User: The target is a MoaF-like domain-containing protein from Mesorhizobium: MVAAANAQERMMAETDAFPASLVGKTFDCVFGPFVPRLTFLSPQELHIQASIGTTEIDEVVKVGLTSVRPNLVLASWTEQSGNFIVQLQDHENRIVHNYARLADGQLFCAQGAIQAVPA

The starting minibinder has 88 residues: SVISYIFPKDDDDDDGDVVRAIIIVIYKDDDGKFTIFIIDIDKDNNVSPKVYNDVDADDVLDIISDNDPDFVKDLKNKGGFKKLLKLL

This is the structural model for those sequences.
């Protein structure tokens, strides 16, 4: 049996409902000293608050959301700076994988913790 | 256990700039099978995820290499190939 025949490819070909349980909730993504705070305002809008050194981010972005499997969310957005962010958020294991392509073309990636912030 | 990799993919016209990227995340599930996420990010910021569930250890490298033919070469150059083999 060849690998392709034994593997189950699961494409996100259709719009899955964004897990309604995330709307209105806030999460901290912990990447060492950098702890961006994310609030899902709706299935299409994400509020981002972050501060590190002299850099401040406080903006609402249009977010692309896909549920990859239960409790696993793929989020993507462009920040006002032009930075493009992709996160794979594992809310079950509380892990987030972060990809950032900066406006100047530099690539940063990190793995961190994702934690719900009590209301 | 989880291991993740990002491989920038140059276009032939952009020195120092990343035009594409492939993110590969490999989970070893509790049953000893693997879950593989392959996330292709193109130069226009289109994000194309693929998920492979219930993958046997023996199939992991083949599945990844089908999606990124340079994977093993790039990982050997980057370092970490032995770490991946120990996970498998």
């Amino acid at each position: 049996m060849v690998a392709a025949a034994n593997a189950q490819e699961r494409m996100m070909a259709e719009t899955d409902a964004f897990p309604a349980s995330l709307v209105g909730k806030t999460f901290d993504c912990v990447f060492g000293p950098f702890v961006p705070r994310l609030t899902f305002l709706s299935p299409q809008e994400l509020h981002i608050q972050a501060s590190i050194g002299t850099t401040e981010i406080d903006e609402v972005v249009k977010v692309g959301l896909t549920s990859v499997r239960p409790n696993l969310v793929l989020a993507s957005w462009t920040e006002q700076s032009g930075n493009f962010i992709v996160q794979l958020q594992d809310h079950e294991n509380r892990i987030v994988h972060n990809y950032a392509r900066l406006a100047d073309g530099q690539l940063f990636c990190a793995q961190g913790a994702i934690q719900a912030v009590p209301a | 256990s989880v291991i993740s990799y990002i491989f920038p993919k140059d276009d032939d016209d952009d020195d120092g700039d990343v035009v594409r990227a492939i993110i590969i995340v490999i989970y070893k599930d509790d049953d000893g099978k693997f879950t593989i996420f392959i996330i292709d990010i193109d130069k226009d910021n289109n994000v194309s995820p693929k998920v492979y569930n219930d993958v046997d250890a023996d199939d992991v490298l083949d599945i990844i290499s089908d999606n990124d033919p340079d994977f093993v070469k790039d990982l050997k150059n980057k370092g970490g190939f032995k770490k991946l083999l120990k996970l498998l």

Where do they meet?

Reply: Binder strands cover a target sheet whose hydrophobic patch includes Leu72, Leu74, Phe84, Val86, Leu88 and Tyr99, bordered by Arg69, Asp90, His97 and Arg101. The binder's fourth strand also meets the target's N-terminal segment. Every structure and binding outcome here is computed rather than measured.

User: What do the binder mutations V18K and Y52F do?

Reply: Loop residue Val18 grazes the target, and Tyr52 rests against target Glu9. The pair is predicted to be tolerated. Neither replacement holds a steady contact, suggesting the originals contribute little. The start remains the template, the design each new variant builds on.

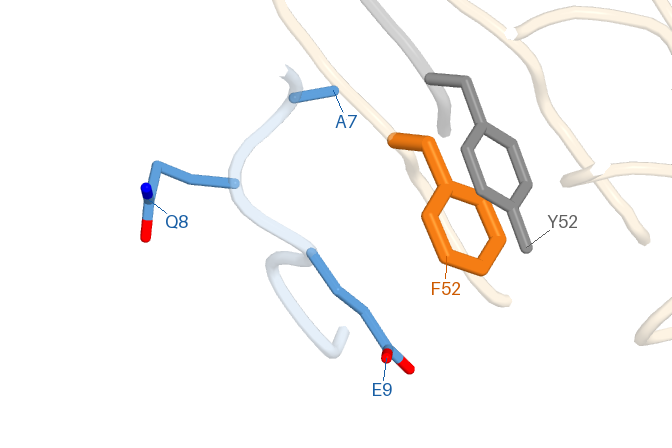
Y52F near target Gln8 and Glu9, with the old side chain gray, the new one orange and target residues blue. In every panel, a dashed line is a polar contact in that particular model; only those that persist from model to model count as bonds in the text.

User: And I6M, R20V and Y52F?

Reply: Ile6, in strand one, touches target Tyr99 and Cys109, Arg20 brushes target Arg101, and Tyr52 meets target Glu9. The variant ranks about level, so the template stays. Met6 and Val20 keep similar contacts, while Phe52 loses its partner.

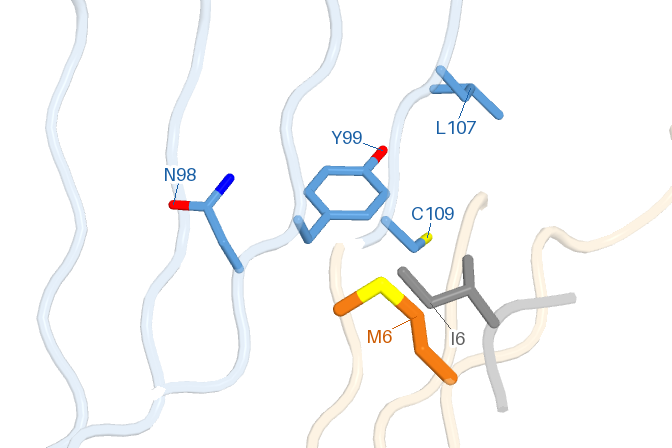
I6M beside target Tyr99 and Cys109.

User: What about I6M with P49L?

Reply: Ile6 sits as before, and Pro49, in strand four, touches target Leu74. Computed binding goes up, and both mutations enter the template. Met6 adds target Leu107 and Phe108, and Leu49 adds target Val68. Broader hydrophobic coverage may explain the gain, though neither mutation is isolated.

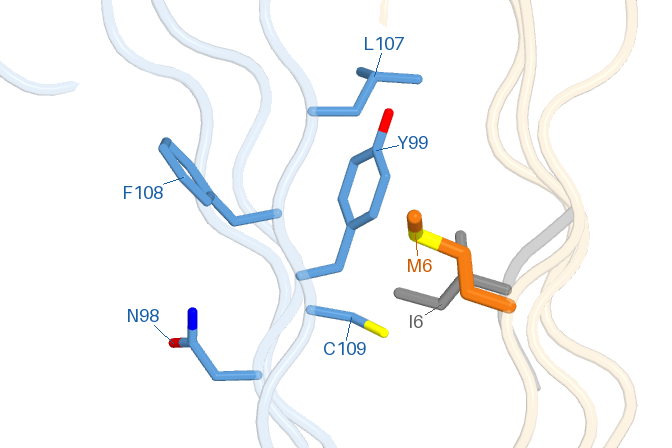
I6M among target Tyr99, Leu107, Phe108 and Cys109.

User: How do F37M and N53D fare?

Reply: Phe37, in strand three, lies against target Leu72 and Leu88, while Asn53 skims target Asn6, Arg10 and Arg69. The pair is predicted to be advantageous and is carried forward. Met37 keeps both leucines, Asp53 grazes target Gln8, and binder Ser4 gains a hydrogen bond to target Tyr99. Flexible methionine may let the sheets settle together, but the credit could belong to either mutation.

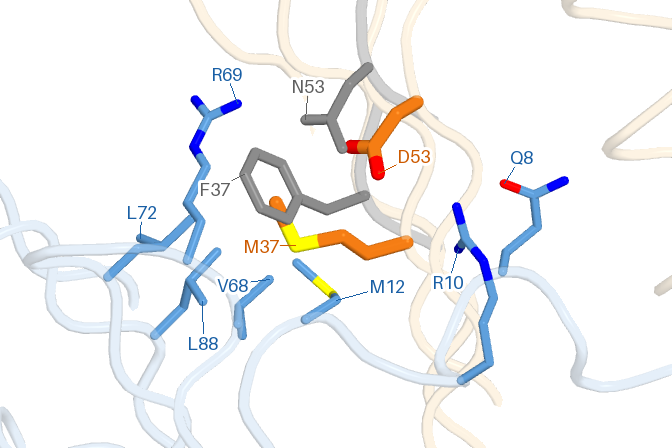
F37M and N53D with target Gln8, Leu72 and Leu88.

User: What happens with V2S and I23W?

Reply: Binder Val2 touches target His97, and Ile23, in strand two, contacts target Val86 and Tyr99. This variant ranks lower. Ser2 hydrogen-bonds to that histidine and Trp23 reaches more residues, but binder Ser4 and Pro8 lose contacts. The bulky indole may push strand one aside.

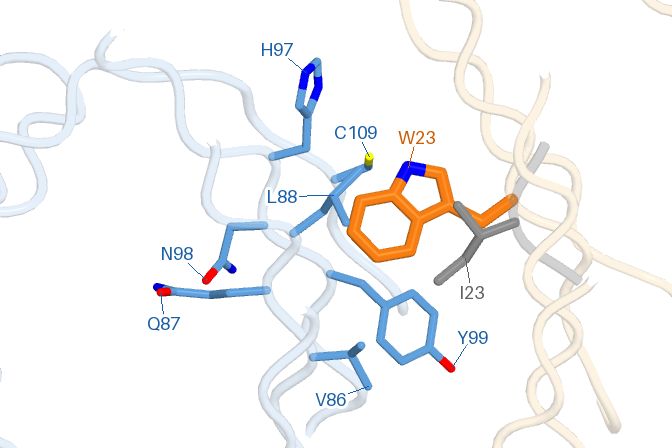
I23W among target Val86, His97 and Tyr99.

User: And I23S, L49K and D53T?

Reply: Ile23 covers target Val86 and Tyr99, Leu49 meets target Leu74, and Asp53 grazes target Gln8. Predicted affinity decreases sharply. The binder shifts and Ser23 has no steady partner. New hydrogen bonds, from Lys49 to target Thr66 and from Thr53's backbone to target Gln8, apparently cannot replace the hydrophobic packing.

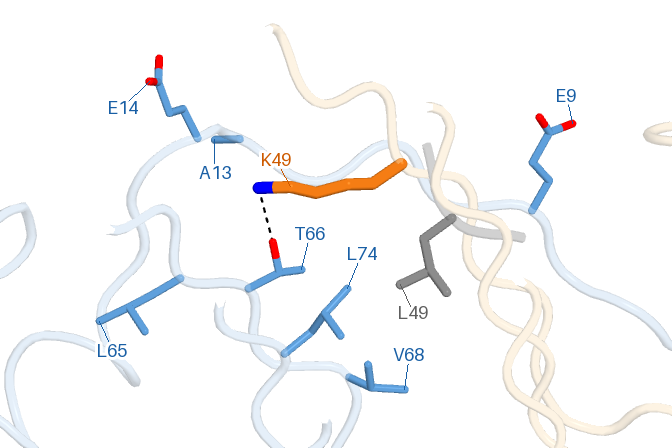
L49K near target Thr66 and Leu74.

User: What about I23Y with Y27W?

Reply: Ile23 occupies the hydrophobic patch, while Tyr27, along the same strand, hydrogen-bonds to target Asp90 and Asn93. The pair is predicted to be very damaging. In a shifted pose, Tyr23 bonds to the target backbone, and Trp27 trades its polar links for target Val68, Arg69 and Leu72. Either larger side chain could disturb the fit.

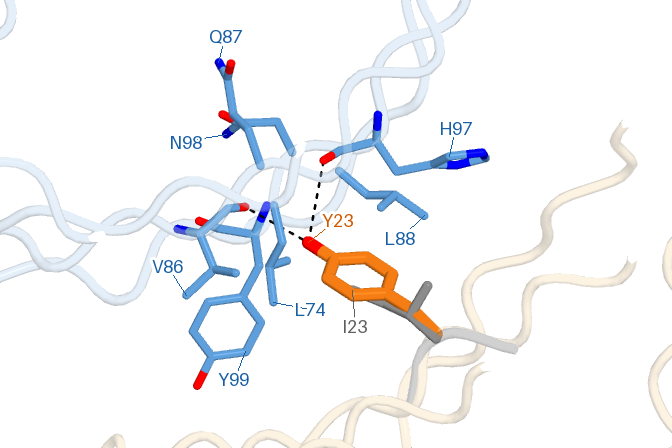
I23Y near target Val86, His97 and Tyr99, with the old binder laid onto the new pose.

User: How about V47M and I63M?

Reply: Val47, in strand four, touches target Phe84, and helical Ile63 has no steady partner. Computed binding goes down steeply. Met47 turns to target Met12 and Val86, Met63 brushes target Ala4, and binder Ile23 loses target Val86, perhaps through crowding.

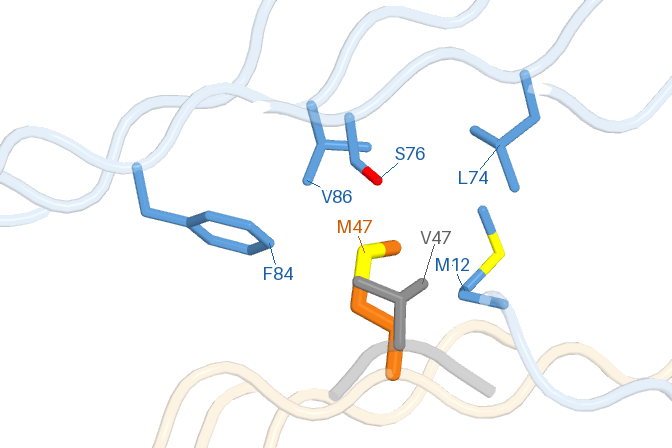
V47M among target Met12, Phe84 and Val86.

User: What do S4T and N45V do?

Reply: Ser4 hydrogen-bonds to target Tyr99, while Asn45 bonds to target Thr78 and Arg101 and leans on target Phe84. The variant ranks far lower. The binder docks differently, with Thr4 near target Leu74 and Val45 against target Leu72. Valine's side chain cannot hydrogen-bond, which may contribute.

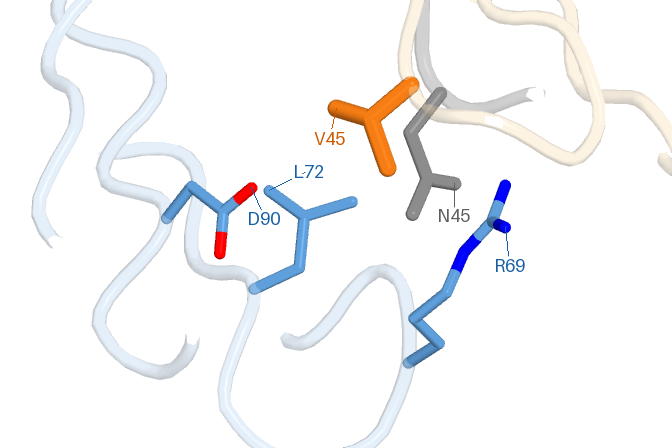
N45V near target Leu72, with the old binder laid onto the new pose.

User: And N45G with L49V?

Reply: Asn45 has those same partners, and Leu49 covers target Leu74. Predicted affinity decreases greatly. Gly45 only skims target Phe84 and Arg101, and Val49 meets target Met12 instead. Shortening both side chains probably loosens strand four.

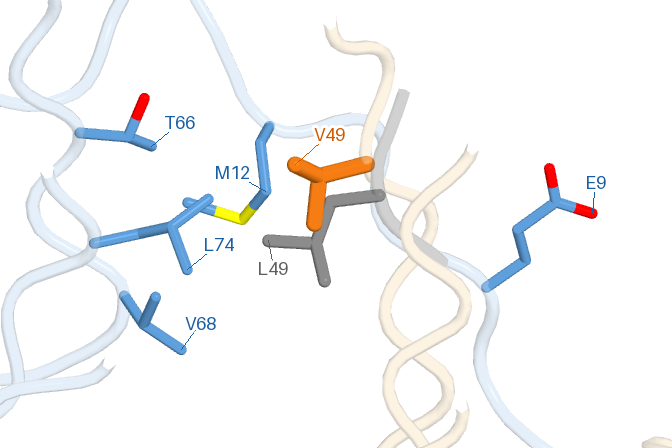
L49V near target Met12 and Leu74.

User: What about Y27D and D29W?

Reply: Tyr27 bonds to target Asp90 and Asn93, and Asp29 forms a salt bridge with target Arg69. These mutations are predicted to be severely damaging. Both new residues meet target Arg101 in a different pose. Losing the bridge and placing an acid near target Asp90 plausibly disfavor the original arrangement.

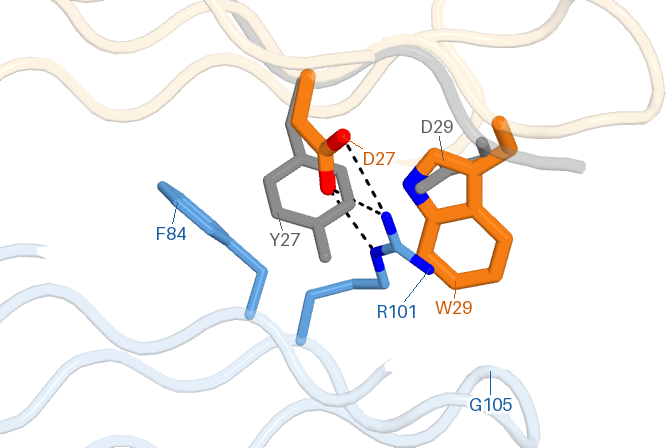
Y27D and D29W near target Arg101, with the old binder laid onto the new pose.

User: How do M6F and R20V fare?

Reply: Met6 nestles among target Tyr99, Leu107 and Cys109, and Arg20 brushes target Arg101. Computed binding goes far down. Phe6 keeps those partners and Val20 makes only slight contact, but binder Ser4 abandons target Tyr99 for target His97. Since R20V appears in an earlier tolerated variant, the rigid ring is the likelier cause.

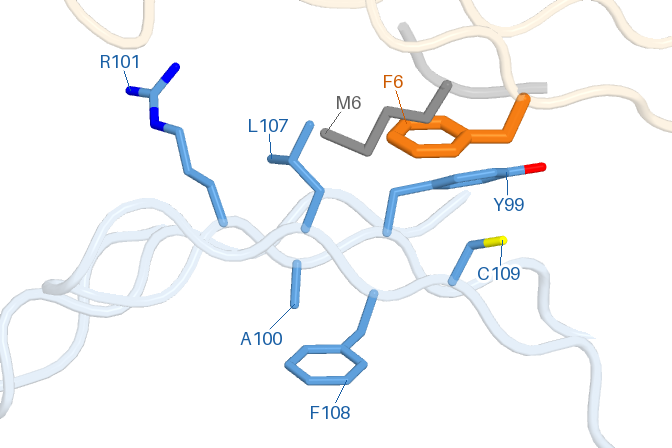
M6F among target Tyr99, Leu107 and Cys109.

User: What happens with V2S, R20V and D29E?

Reply: Binder Val2, Arg20 and Asp29 respectively touch target His97, graze target Arg101 and pair with target Arg69. Predicted affinity increases, and this becomes the template. With those same partners, Ser2 makes a hydrogen bond, Val20 makes firmer contact and Glu29 keeps the salt bridge. Binder Asp53 gains a backbone bond to target Gln8, although hydrogen bonds to target Arg101 disappear. Less repulsion between arginines or glutamate's longer reach might help, but their effects are not separated.

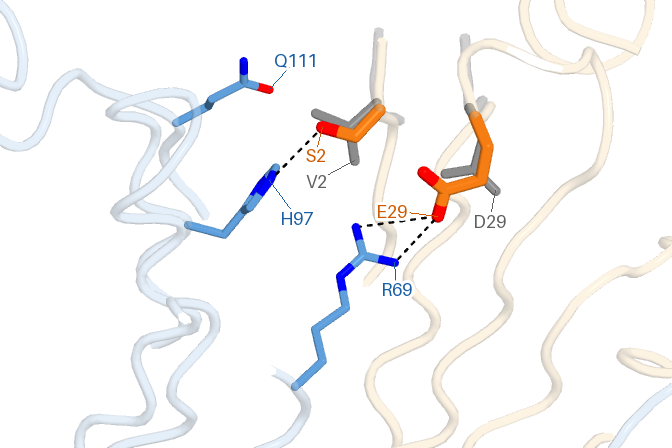
V2S and D29E with target His97 and Arg69.

User: And S1M with V19I?

Reply: Neither terminal Ser1 nor loop residue Val19 steadily contacts the target. Computed binding is essentially unchanged, and the template stays. The replacements find no partners either, which likely explains it.

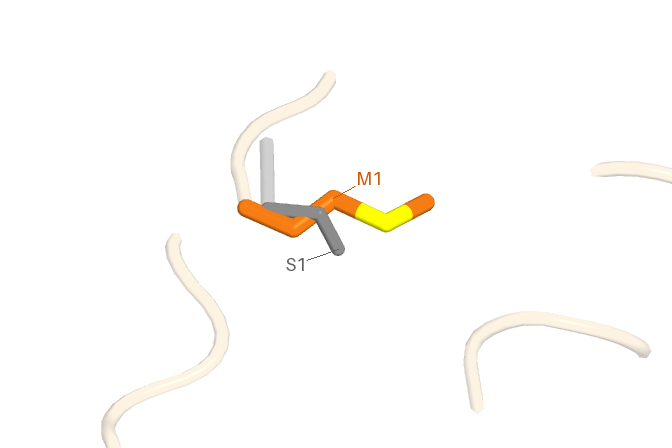
S1M, with no target residue close enough to draw.

User: What about A21P and E29Q?

Reply: Ala21, in strand two, skims target Arg101 and Leu107, while Glu29 pairs with target Arg69. The variant ranks lower. Pro21 reaches target Leu107, but neutral Gln29 loses the bridge, and binder Pro8, Val20 and Ile23 lose contacts. Both the missing charge and proline's distortion of a strand are plausible causes.

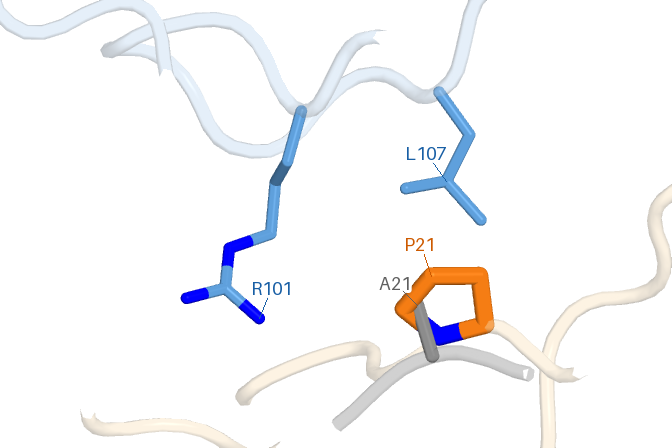
A21P beside target Arg101 and Leu107.

User: How about M37F, Y52F and D68Y?

Reply: Met37 touches target Leu72 and Leu88, Tyr52 meets target Glu9, and loop residue Asp68 has no steady partner. The combination is predicted to be damaging. Phe37 adds target Val68, Phe52 keeps its contact and Tyr68 stays free. Binder Ile23 and Ile39 lose packing, so the ring at 37 may hinder its neighbors.

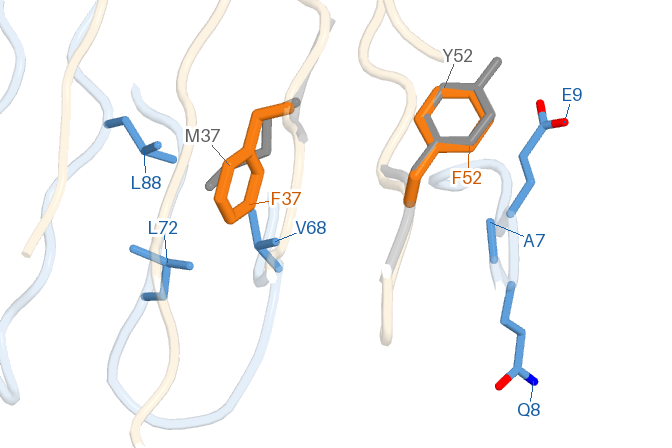
M37F and Y52F with target Glu9, Val68, Leu72 and Leu88.

User: What do I24V and D62K do?

Reply: Ile24 has no steady target contact, and helical Asp62 just reaches target Val2. The pair is predicted to be tolerated but is not kept. Neither replacement engages the target, suggesting both positions are peripheral.

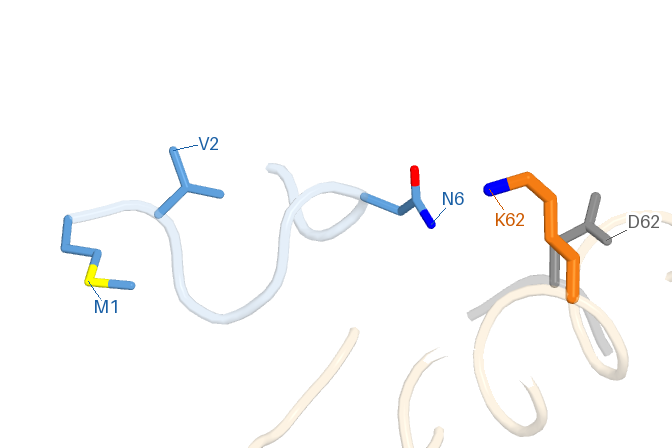
D62K near target Met1, Val2 and Asn6.

User: And Y52F with L61I?

Reply: Tyr52 rests against target Glu9, while helical Leu61 has no steady partner. The ranking hardly moves, leaving the template in place. Ile61 stays uninvolved and Phe52 retains the contact, so the hydroxyl seems dispensable.

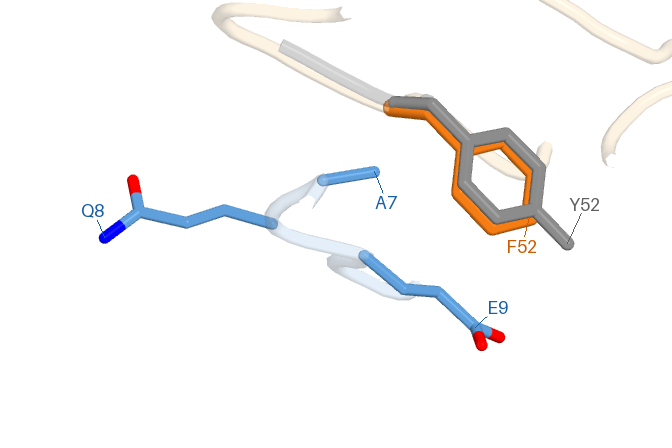
Y52F beside target Gln8 and Glu9.

User: What about E29L, D53H and I63R?

Reply: Glu29 and Asp53 form salt bridges with target Arg69 and Arg10 respectively, Asp53's backbone bonds to target Gln8, and Ile63 touches target Ala4. Computed binding goes down markedly. The binder shifts, no replacement holds a steady contact, and binder Val51 loses its backbone bond to target Arg10. Removing acids that face arginines probably contributes.

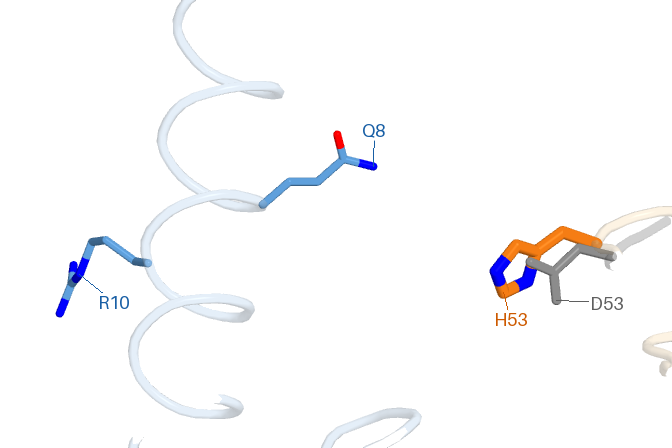
D53H near target Gln8 and Arg10.

User: Which design ranks highest overall?

Reply: The one carrying V2S, I6M, R20V, D29E, F37M, P49L and N53D, which ranks far above the start and has a confidently predicted interface: SSISYMFPKDDDDDDGDVVVAIIIVIYKEDDGKFTIMIIDIDKDNNVSLKVYDDVDADDVLDIISDNDPDFVKDLKNKGGFKKLLKLL

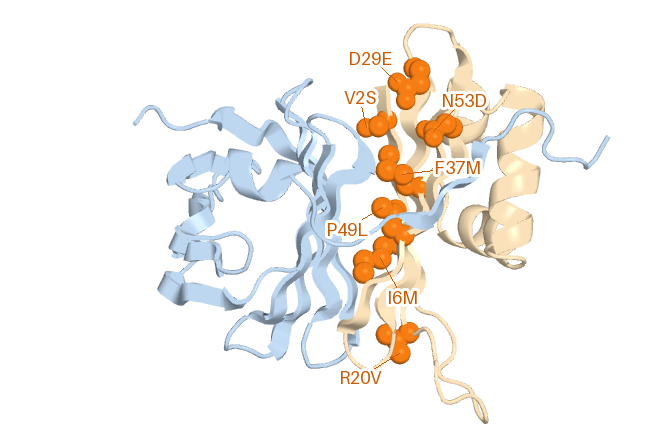
The final complex, with the target pale blue, the binder pale orange and side chains that differ from the start as orange spheres.

User: What does this target want from a binder?

Reply: The predictions favor a sheet of medium-sized hydrophobic side chains. Binder Met6 and Ile23 cover target Tyr99, Met37 meets target Leu72 and Leu88, Ile39 and Leu49 cover target Leu74, and Ile41, Val47 and polar Asn45 surround target Phe84.

Around that core, they favor polar matches: Ser2 to target His97, Ser4 to target Tyr99, Tyr27 to target Asp90, and acids at 29 and 53 facing target Arg69 and Arg10. Strand four also pairs its backbone with the target's N-terminal strand.

They argue against aromatic rings at binder positions 6, 23 and 37, smaller residues at 23, 45 and 49, methionine at 47, proline at 21 and loss of those acids. Because the mutations come in groups, each of these preferences remains an inference.